The starting design is a 94-residue helical minibinder modelled against a DUF493 domain-containing protein from a Planctomycetota bacterium.

Target sequence: MPALVEPLDGRPDIEYPCRWRYRVIGRDGLTLRAVVATLLGDREYTVADGNTSRSGKYRSIDLNVLVPDEDTRLSIFYQLSWHEDVAFVL

Starting design: MSKEEKEKKLAYKAVRKILREIEGALSKSDMALLLANMLYVVEKNPEKKLTEKDLKKAHIKGHEYYHELIELFKENEEERKKWIKEYEEFLKED

Backbone model:
Amino acid sequence: MPALVEPLDGRPDIEYPCRWRYRVIGRDGLTLRAVVATLLGDREYTVADGNTSRSGKYRSIDLNVLVPDEDTRLSIFYQLSWHEDVAFVL
Amino acid sequence: MSKEEKEKKLAYKAVRKILREIEGALSKSDMALLLANMLYVVEKNPEKKLTEKDLKKAHIKGHEYYHELIELFKENEEERKKWIKEYEEFLKED
Repeated sequence: MPALVEPLDGRPDIEYPCRWRYRVIGRDGLTLRAVVATLLGDREYTVADGNTSRSGKYRSIDLNVLVPDEDTRLSIFYQLSWHEDVAFVL
Repeated sequence: MSKEEKEKKLAYKAVRKILREIEGALSKSDMALLLANMLYVVEKNPEKKLTEKDLKKAHIKGHEYYHELIELFKENEEERKKWIKEYEEFLKED
């Protein structure tokens, strides 16, 4: 097992604005796209289809969002993560 | 078996169940990131009863940890390969 990675206080800061990539996993691609559209509104973003799980129960979409700052980046992450139709966000 | 060992074994079983259900939906590198985050949570909470629901919540709270792992994987290909191998071996266990 590789050594656990401790959070790093000194990592380089992210420069904003930037395009941030989210991998969003759920059961249905059309549902995921609707969740993203509702959440992001008129923000600049793109969505591409990802993969279907080997079990067939899940799929991902690849979300790329132009984020102005860290609060927005984290807010989008948390709102996606807590949505009932979203299993995981990376 | 100590309480710590028992709870860790149960938590690992929950992690495997989660990862097996979504296997293939993400790249191996992304699956390895998810595993690394969940194992960090398990190892930092050695006596806590961790369920699938708890691991999902801990994953959400650990978002900054994912960011640091992503940067580590970009800068250190050997560490990325080690975690991909760990992911593959982890899913073979009962």

The binder's first three helices gather around target Phe88, and the loop after its first helix lies along target residues 53 to 60. Its third helix also meets a target helix, while its second and fourth reach the target's N-terminal tail. All structures and changes in binding described here come from computation, not experiment.

Round 1 changes lysine 57 to leucine and glutamate 64 to glutamine, and the predicted effect is neutral. Both sit in the third helix. Leu57 rests on target Trp82, which the lysine only grazed, and Gln64 trades a salt bridge with target Arg11 for contact with target Leu74. The starting design remains the working design.

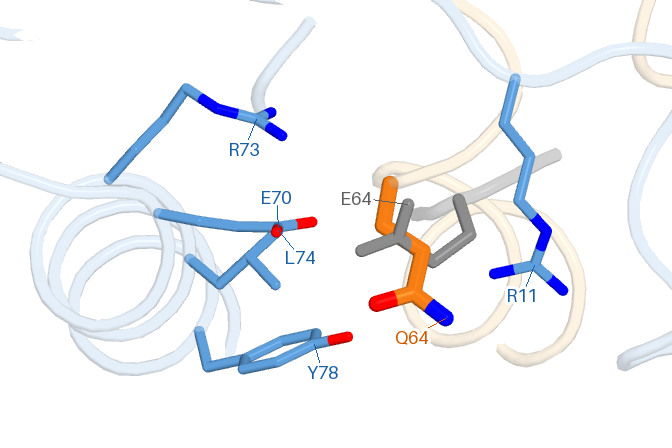
Glutamate 64 to glutamine near target Arg11 and Leu74, with the old side chain gray, the new one orange and target residues blue. In every panel, a dashed line is a polar contact in that particular model; the text follows the consensus of the predictions, so the two can differ.

Round 2 takes leucine 34 to tyrosine, which comes out behind in the prediction. From the second helix, the ring keeps the leucine's contact with target Phe88 and adds target Leu90. However, binder Met38 and His59 lose their hold on Phe88, suggesting that the bulkier residue disturbs a shared packing site.

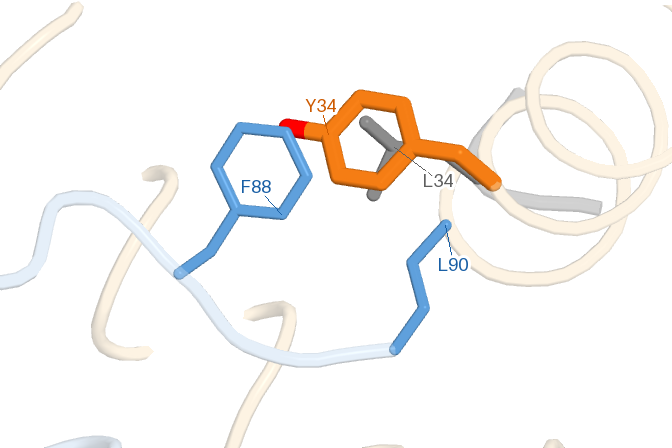
Leucine 34 to tyrosine, with target Phe88 and Leu90.

In round 3, aspartate 30 to glutamate and tryptophan 83 to phenylalanine leave the prediction about level. The longer acid in the second helix keeps the salt bridge to target Arg23 and adds one to target Arg21. In the fourth helix, Phe83 gives up the tryptophan's contact with target Pro2.

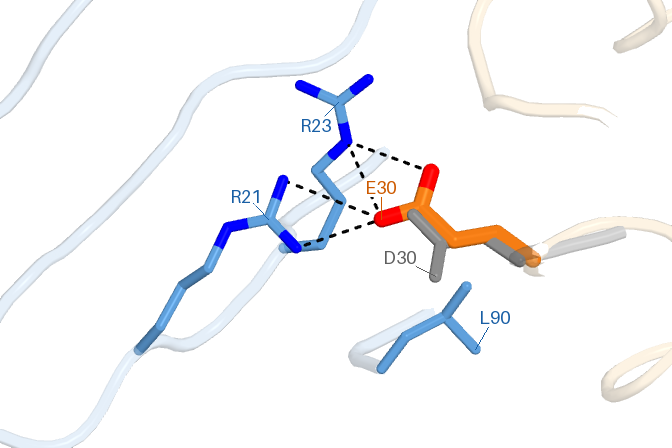
Aspartate 30 to glutamate, with target Arg21, Arg23 and Leu90.

Round 4 substitutes leucine 39 to glutamate, with no appreciable predicted effect. This second-helix position loses its contact with target Met1, so that touch on the tip of the tail appears dispensable.

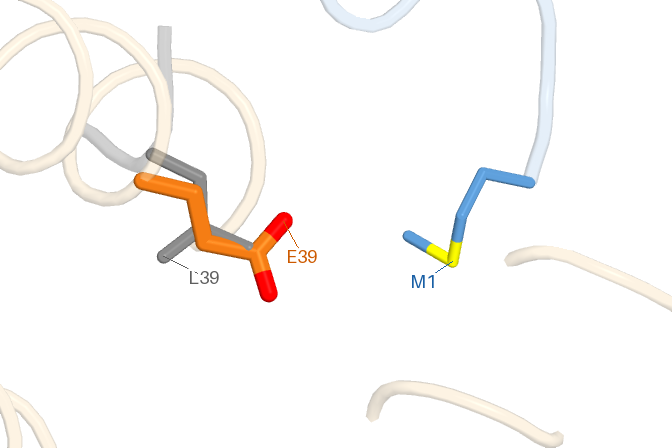
Leucine 39 to glutamate beside target Met1.

Round 5 pairs glutamate 23 to arginine with glutamate 68 to valine, and the predicted effect is again neutral. In the binder loop, a salt bridge with target Arg54 gives way to neighbouring like charges, but the backbone hydrogen bond to that residue survives and may matter more. In the third helix, Val68 meets target Pro7 instead of Leu8 and Arg11.

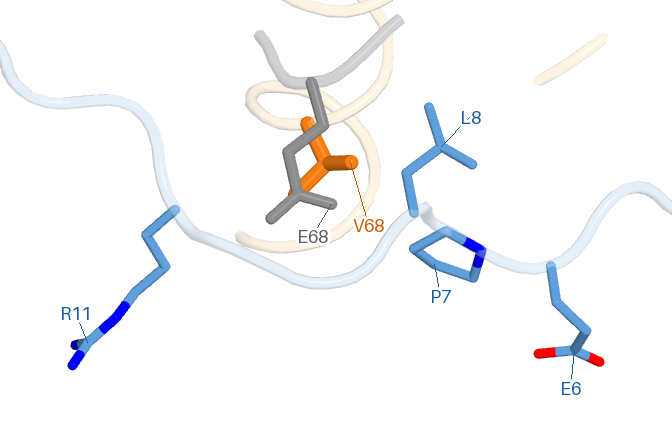
Glutamate 68 to valine, with target Pro7, Leu8 and Arg11.

For round 6, tyrosine 40 to leucine and lysine 82 to phenylalanine make little difference to the prediction. Binder Tyr40 lay against target Glu6 and Pro7, and binder Lys82 against target Pro2. Their replacements only brush target Leu4 and Val5, a further sign that the tail contributes little.

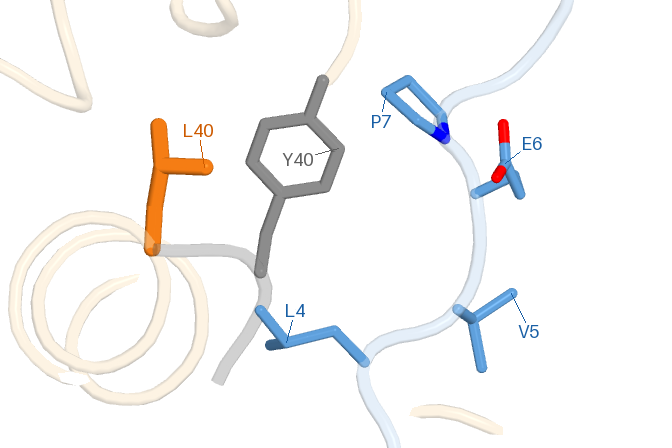
Tyrosine 40 to leucine beside target residues Leu4 to Pro7.

Round 7 changes leucine 26 to glutamine, and the predicted effect is strongly negative. This loop leucine nestles against target Arg23, Ile25 and Leu90. The variant cannot be placed reliably on the target, so its contacts are unknown, but a polar amide probably suits this largely nonpolar patch poorly.

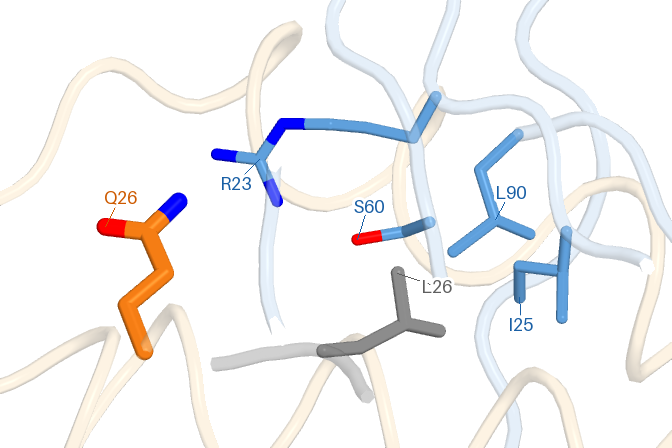
Leucine 26 to glutamine, laid onto the earlier design's pose, with target Arg23, Ile25 and Leu90.

Round 8, alanine 25 to glutamate, comes out far behind in the prediction. The loop alanine sits against target Ser53 and Arg59, with a backbone hydrogen bond to target Ser60. Again the modelled placement is too uncertain to interpret, though the site may lack room for a long, charged side chain.

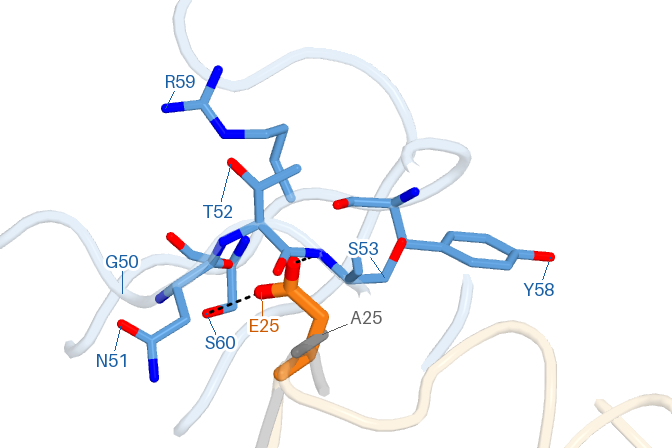
Alanine 25 to glutamate, with target Ser53, Arg59 and Ser60.

Round 9 takes alanine 25 to isoleucine, and the predicted effect is negative. The isoleucine adds contacts with target Ile25 and Tyr58, but the backbone hydrogen bond to target Ser60 is replaced by one to target Asn51. Extra bulk seems to shift the loop from its preferred fit.

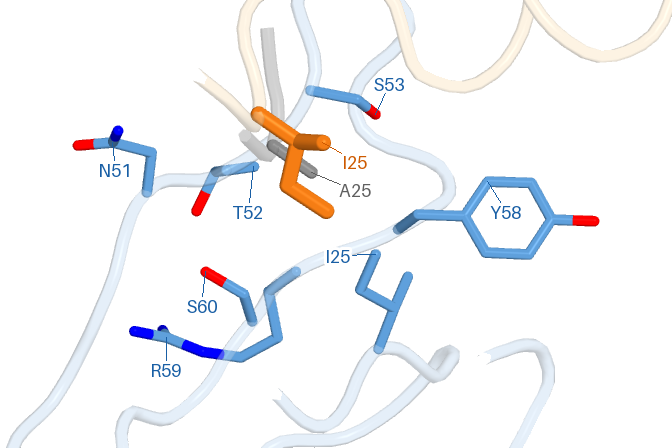
Alanine 25 to isoleucine, with target Ile25, Asn51, Tyr58 and Ser60.

In round 10, histidine 63 to tyrosine comes out ahead in the prediction. The third-helix histidine hydrogen-bonded to target Arg73 and touched target Leu74 and Phe77, whereas the tyrosine keeps only Phe77. Further along, binder Glu71 gains contact with target Ile14 and Trp20. The local contacts do not explain the gain, which may reflect the helix settling differently. This variant becomes the working design.

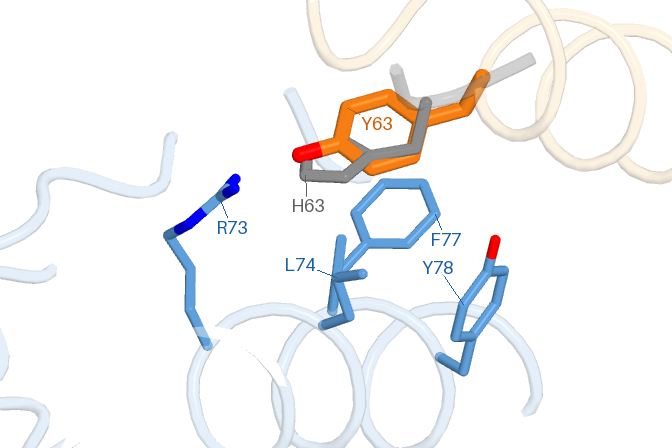
Histidine 63 to tyrosine, with target Arg73, Leu74 and Phe77.

Round 11 changes glutamate 86 to methionine, leaving the prediction essentially unchanged. This fourth-helix position keeps target Pro2 and releases target Met1, so a more hydrophobic side chain brings no evident benefit at the tail.

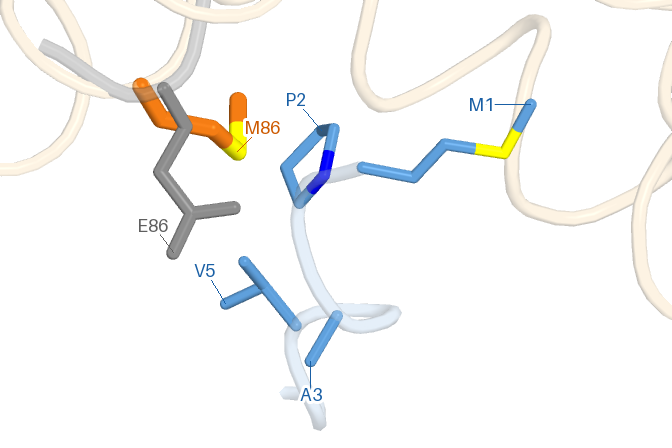
Glutamate 86 to methionine beside target Met1 and Pro2.

Round 12 combines methionine 38 to asparagine with lysine 56 to asparagine, and the predicted effect is strongly negative. In the working design, Lys56 reaches from the third helix to hydrogen-bond with the backbone of target Ser81, His83 and Val86, where a helix ends. The shorter Asn56 loses these bonds and rests on target Phe88, while Asn38 loses the methionine's contact with that ring. Either substitution could be responsible.

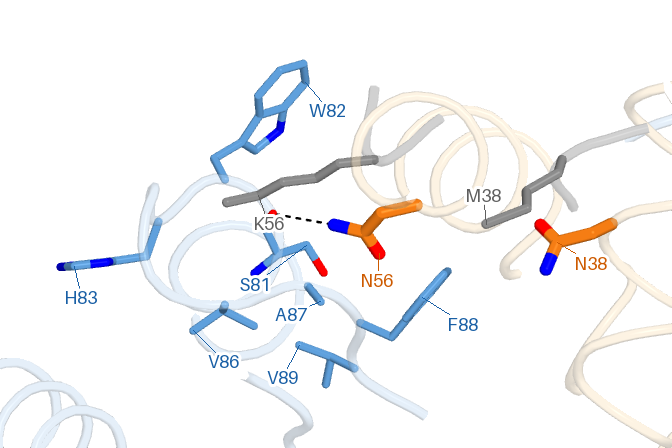
Lysine 56 to asparagine and methionine 38 to asparagine, with target Ser81, His83, Val86 and Phe88.

Round 13, histidine 67 to isoleucine, comes out behind in the prediction. The third-helix histidine, by now only skimming target Glu70 and Arg73, gives way to a side chain that contacts target Pro12 and Trp20. Meanwhile binder Glu64 leaves target Tyr78 and binder Glu68 loses a salt bridge with target Arg11, so the new packing may come at its neighbours' expense.

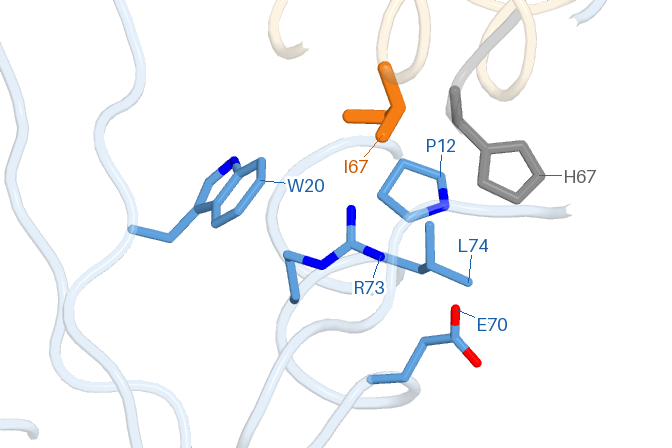
Histidine 67 to isoleucine, with target Pro12, Trp20, Glu70 and Arg73.

Round 14 changes lysine 56 to leucine, and the variant falls far behind in the prediction. Leucine touches target Phe88 but cannot donate the lysine's hydrogen bonds, and binder Ile18 and Met38 both lose contact with Phe88. A substitution here is thus enough for a large predicted loss. The likely requirement is a long side chain whose positive tip reaches the backbone carbonyls at the end of the target helix.

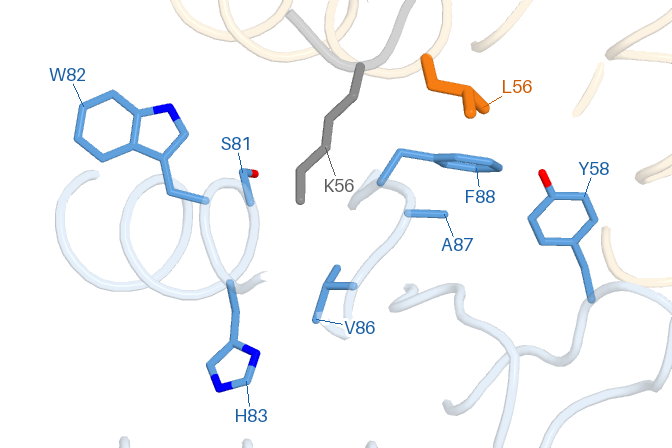
Lysine 56 to leucine, with target Ser81, His83, Val86 and Phe88.

In round 15, glutamate 68 to asparagine and leucine 69 to asparagine have a neutral predicted effect. Binder position 68 exchanges its salt bridge with target Arg11 for contact with target Pro12. Position 69, previously clear of the target, hydrogen-bonds to the backbone of target Leu8. The tail seems to accept various arrangements about equally.

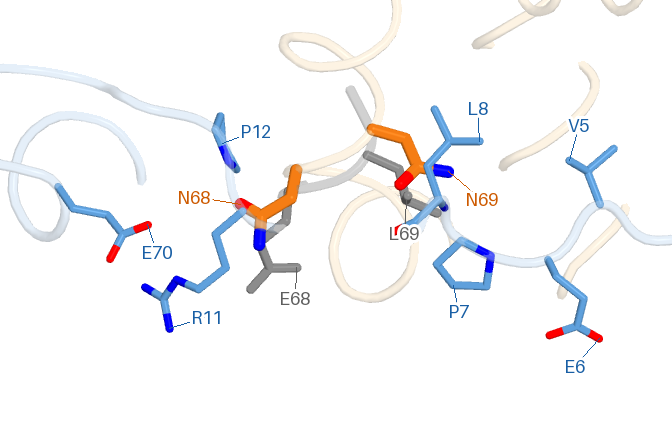
Glutamate 68 to asparagine and leucine 69 to asparagine, with target Leu8, Arg11 and Pro12.

Round 16 brings tyrosine 63 to glycine and leucine 69 to glutamate, and the prediction stays about level. Gly63 loses the contact with target Phe77 and Glu69 scarcely reaches target Leu8, while binder Glu68 gains a salt bridge with target Arg73. Unless this compensates, the tyrosine ring is not essential, and round 10 may owe more to removing the histidine. Tyr63 stays in the working design.

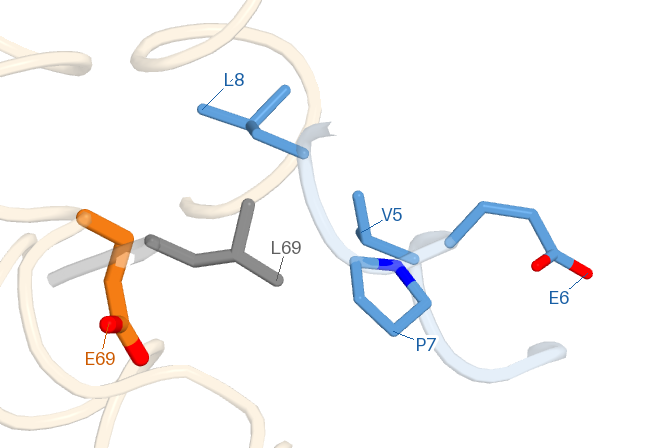
Leucine 69 to glutamate beside target residues Val5 to Leu8.

Round 17 changes lysine 8 to leucine and histidine 59 to asparagine, and the predicted effect is positive. Position 8, in the first helix, has no lasting target contact in either form. In the third helix, Asn59 keeps the hydrogen bond to the backbone of target Val89 but drops the histidine's contacts with target Phe88 and Leu90, and binder Glu52 now meets Phe88. A smaller side chain may ease crowding there, although the two effects cannot be separated. Both substitutions join the working design.

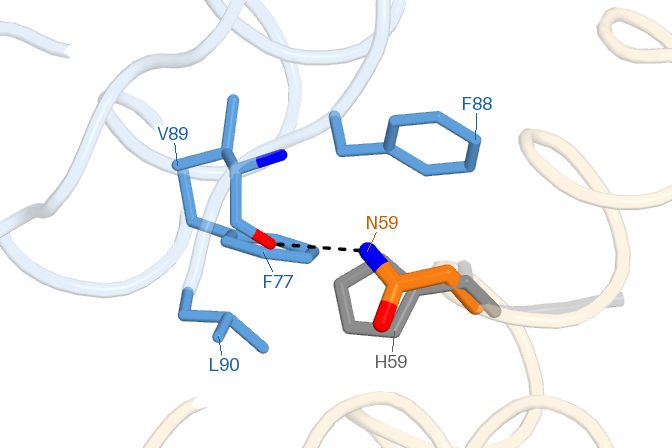
Histidine 59 to asparagine, with target Phe88, Val89 and Leu90.

In round 18, alanine 25 to serine with aspartate 30 to asparagine comes out behind in the prediction. Ser25 keeps the backbone hydrogen bond to target Ser60 and the contact with target Ser53, adding target Arg59. Uncharged Asn30 loses the salt bridges to target Arg21 and Arg23 and touches target Leu90 instead. The lost charge is a plausible cause, but the serine may contribute.

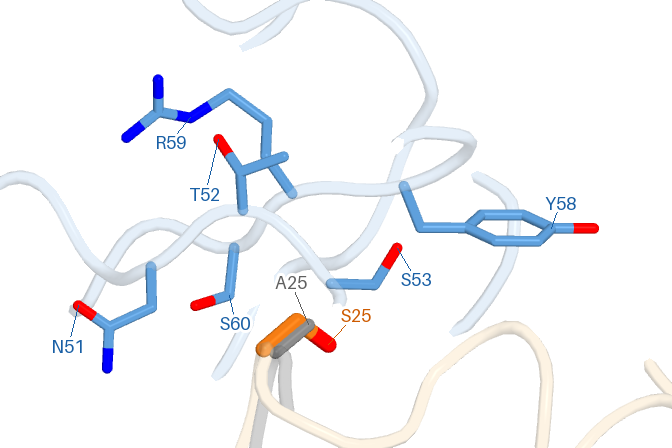
Alanine 25 to serine, with target Ser53, Arg59 and Ser60.

Round 19 pairs tyrosine 65 to glutamate with glutamate 68 to asparagine, with little predicted effect either way. Glu65 loses the tyrosine's contact with target Pro7, and Asn68 keeps target Pro12 but leaves Arg11. These third-helix contacts with the tail also appear optional.

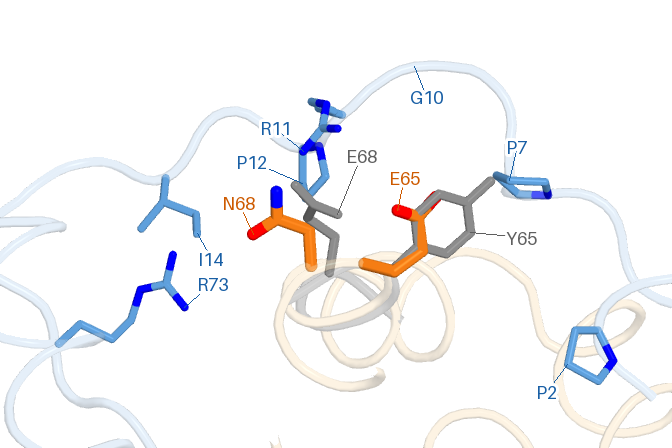
Glutamate 68 to asparagine and tyrosine 65 to glutamate, with target Pro7, Arg11 and Pro12.

The best design overall is that of round 17, carrying lysine 8 to leucine, histidine 59 to asparagine and histidine 63 to tyrosine. It comes out far ahead of the start in the prediction, and its interface is modelled with confidence.

Final design: MSKEEKELKLAYKAVRKILREIEGALSKSDMALLLANMLYVVEKNPEKKLTEKDLKKANIKGYEYYHELIELFKENEEERKKWIKEYEEFLKED

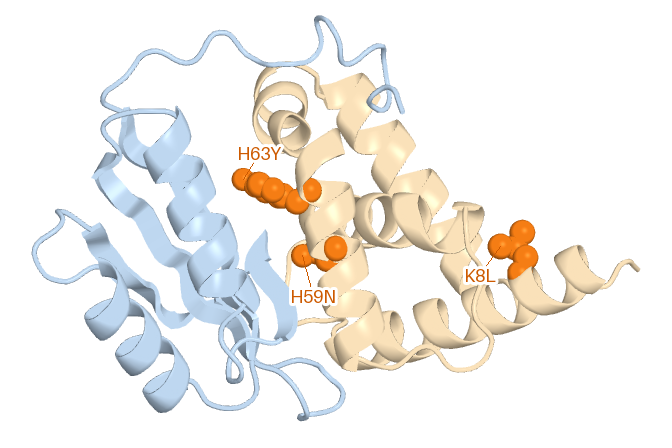
The final complex, with the target pale blue, the binder pale orange and side chains that differ from the start as orange spheres.

Against this target, the predictions favor a binder loop with a small alanine at 25, whose backbone bonds to target Ser60, and a hydrophobic leucine at 26 against target Arg23 and Ile25. They favor lysine at binder position 56, bonding to the backbone of target Ser81, His83 and Val86. Around target Phe88 they favor aliphatic side chains, supplied by binder Ile18, Ile22, Leu34 and Met38. With less certainty, they favor an acid at 30 facing target Arg21 and Arg23, and a compact polar residue at 59 bonding to target Val89. Tyrosine is preferred to histidine at 63, though its ring may be optional.

The changes to avoid, by these predictions, are bulk at binder positions 25 or 34, a polar residue at 26, loss of the lysine at 56 and isoleucine at 67. Reworking contacts with the target's N-terminal tail offers little predicted return.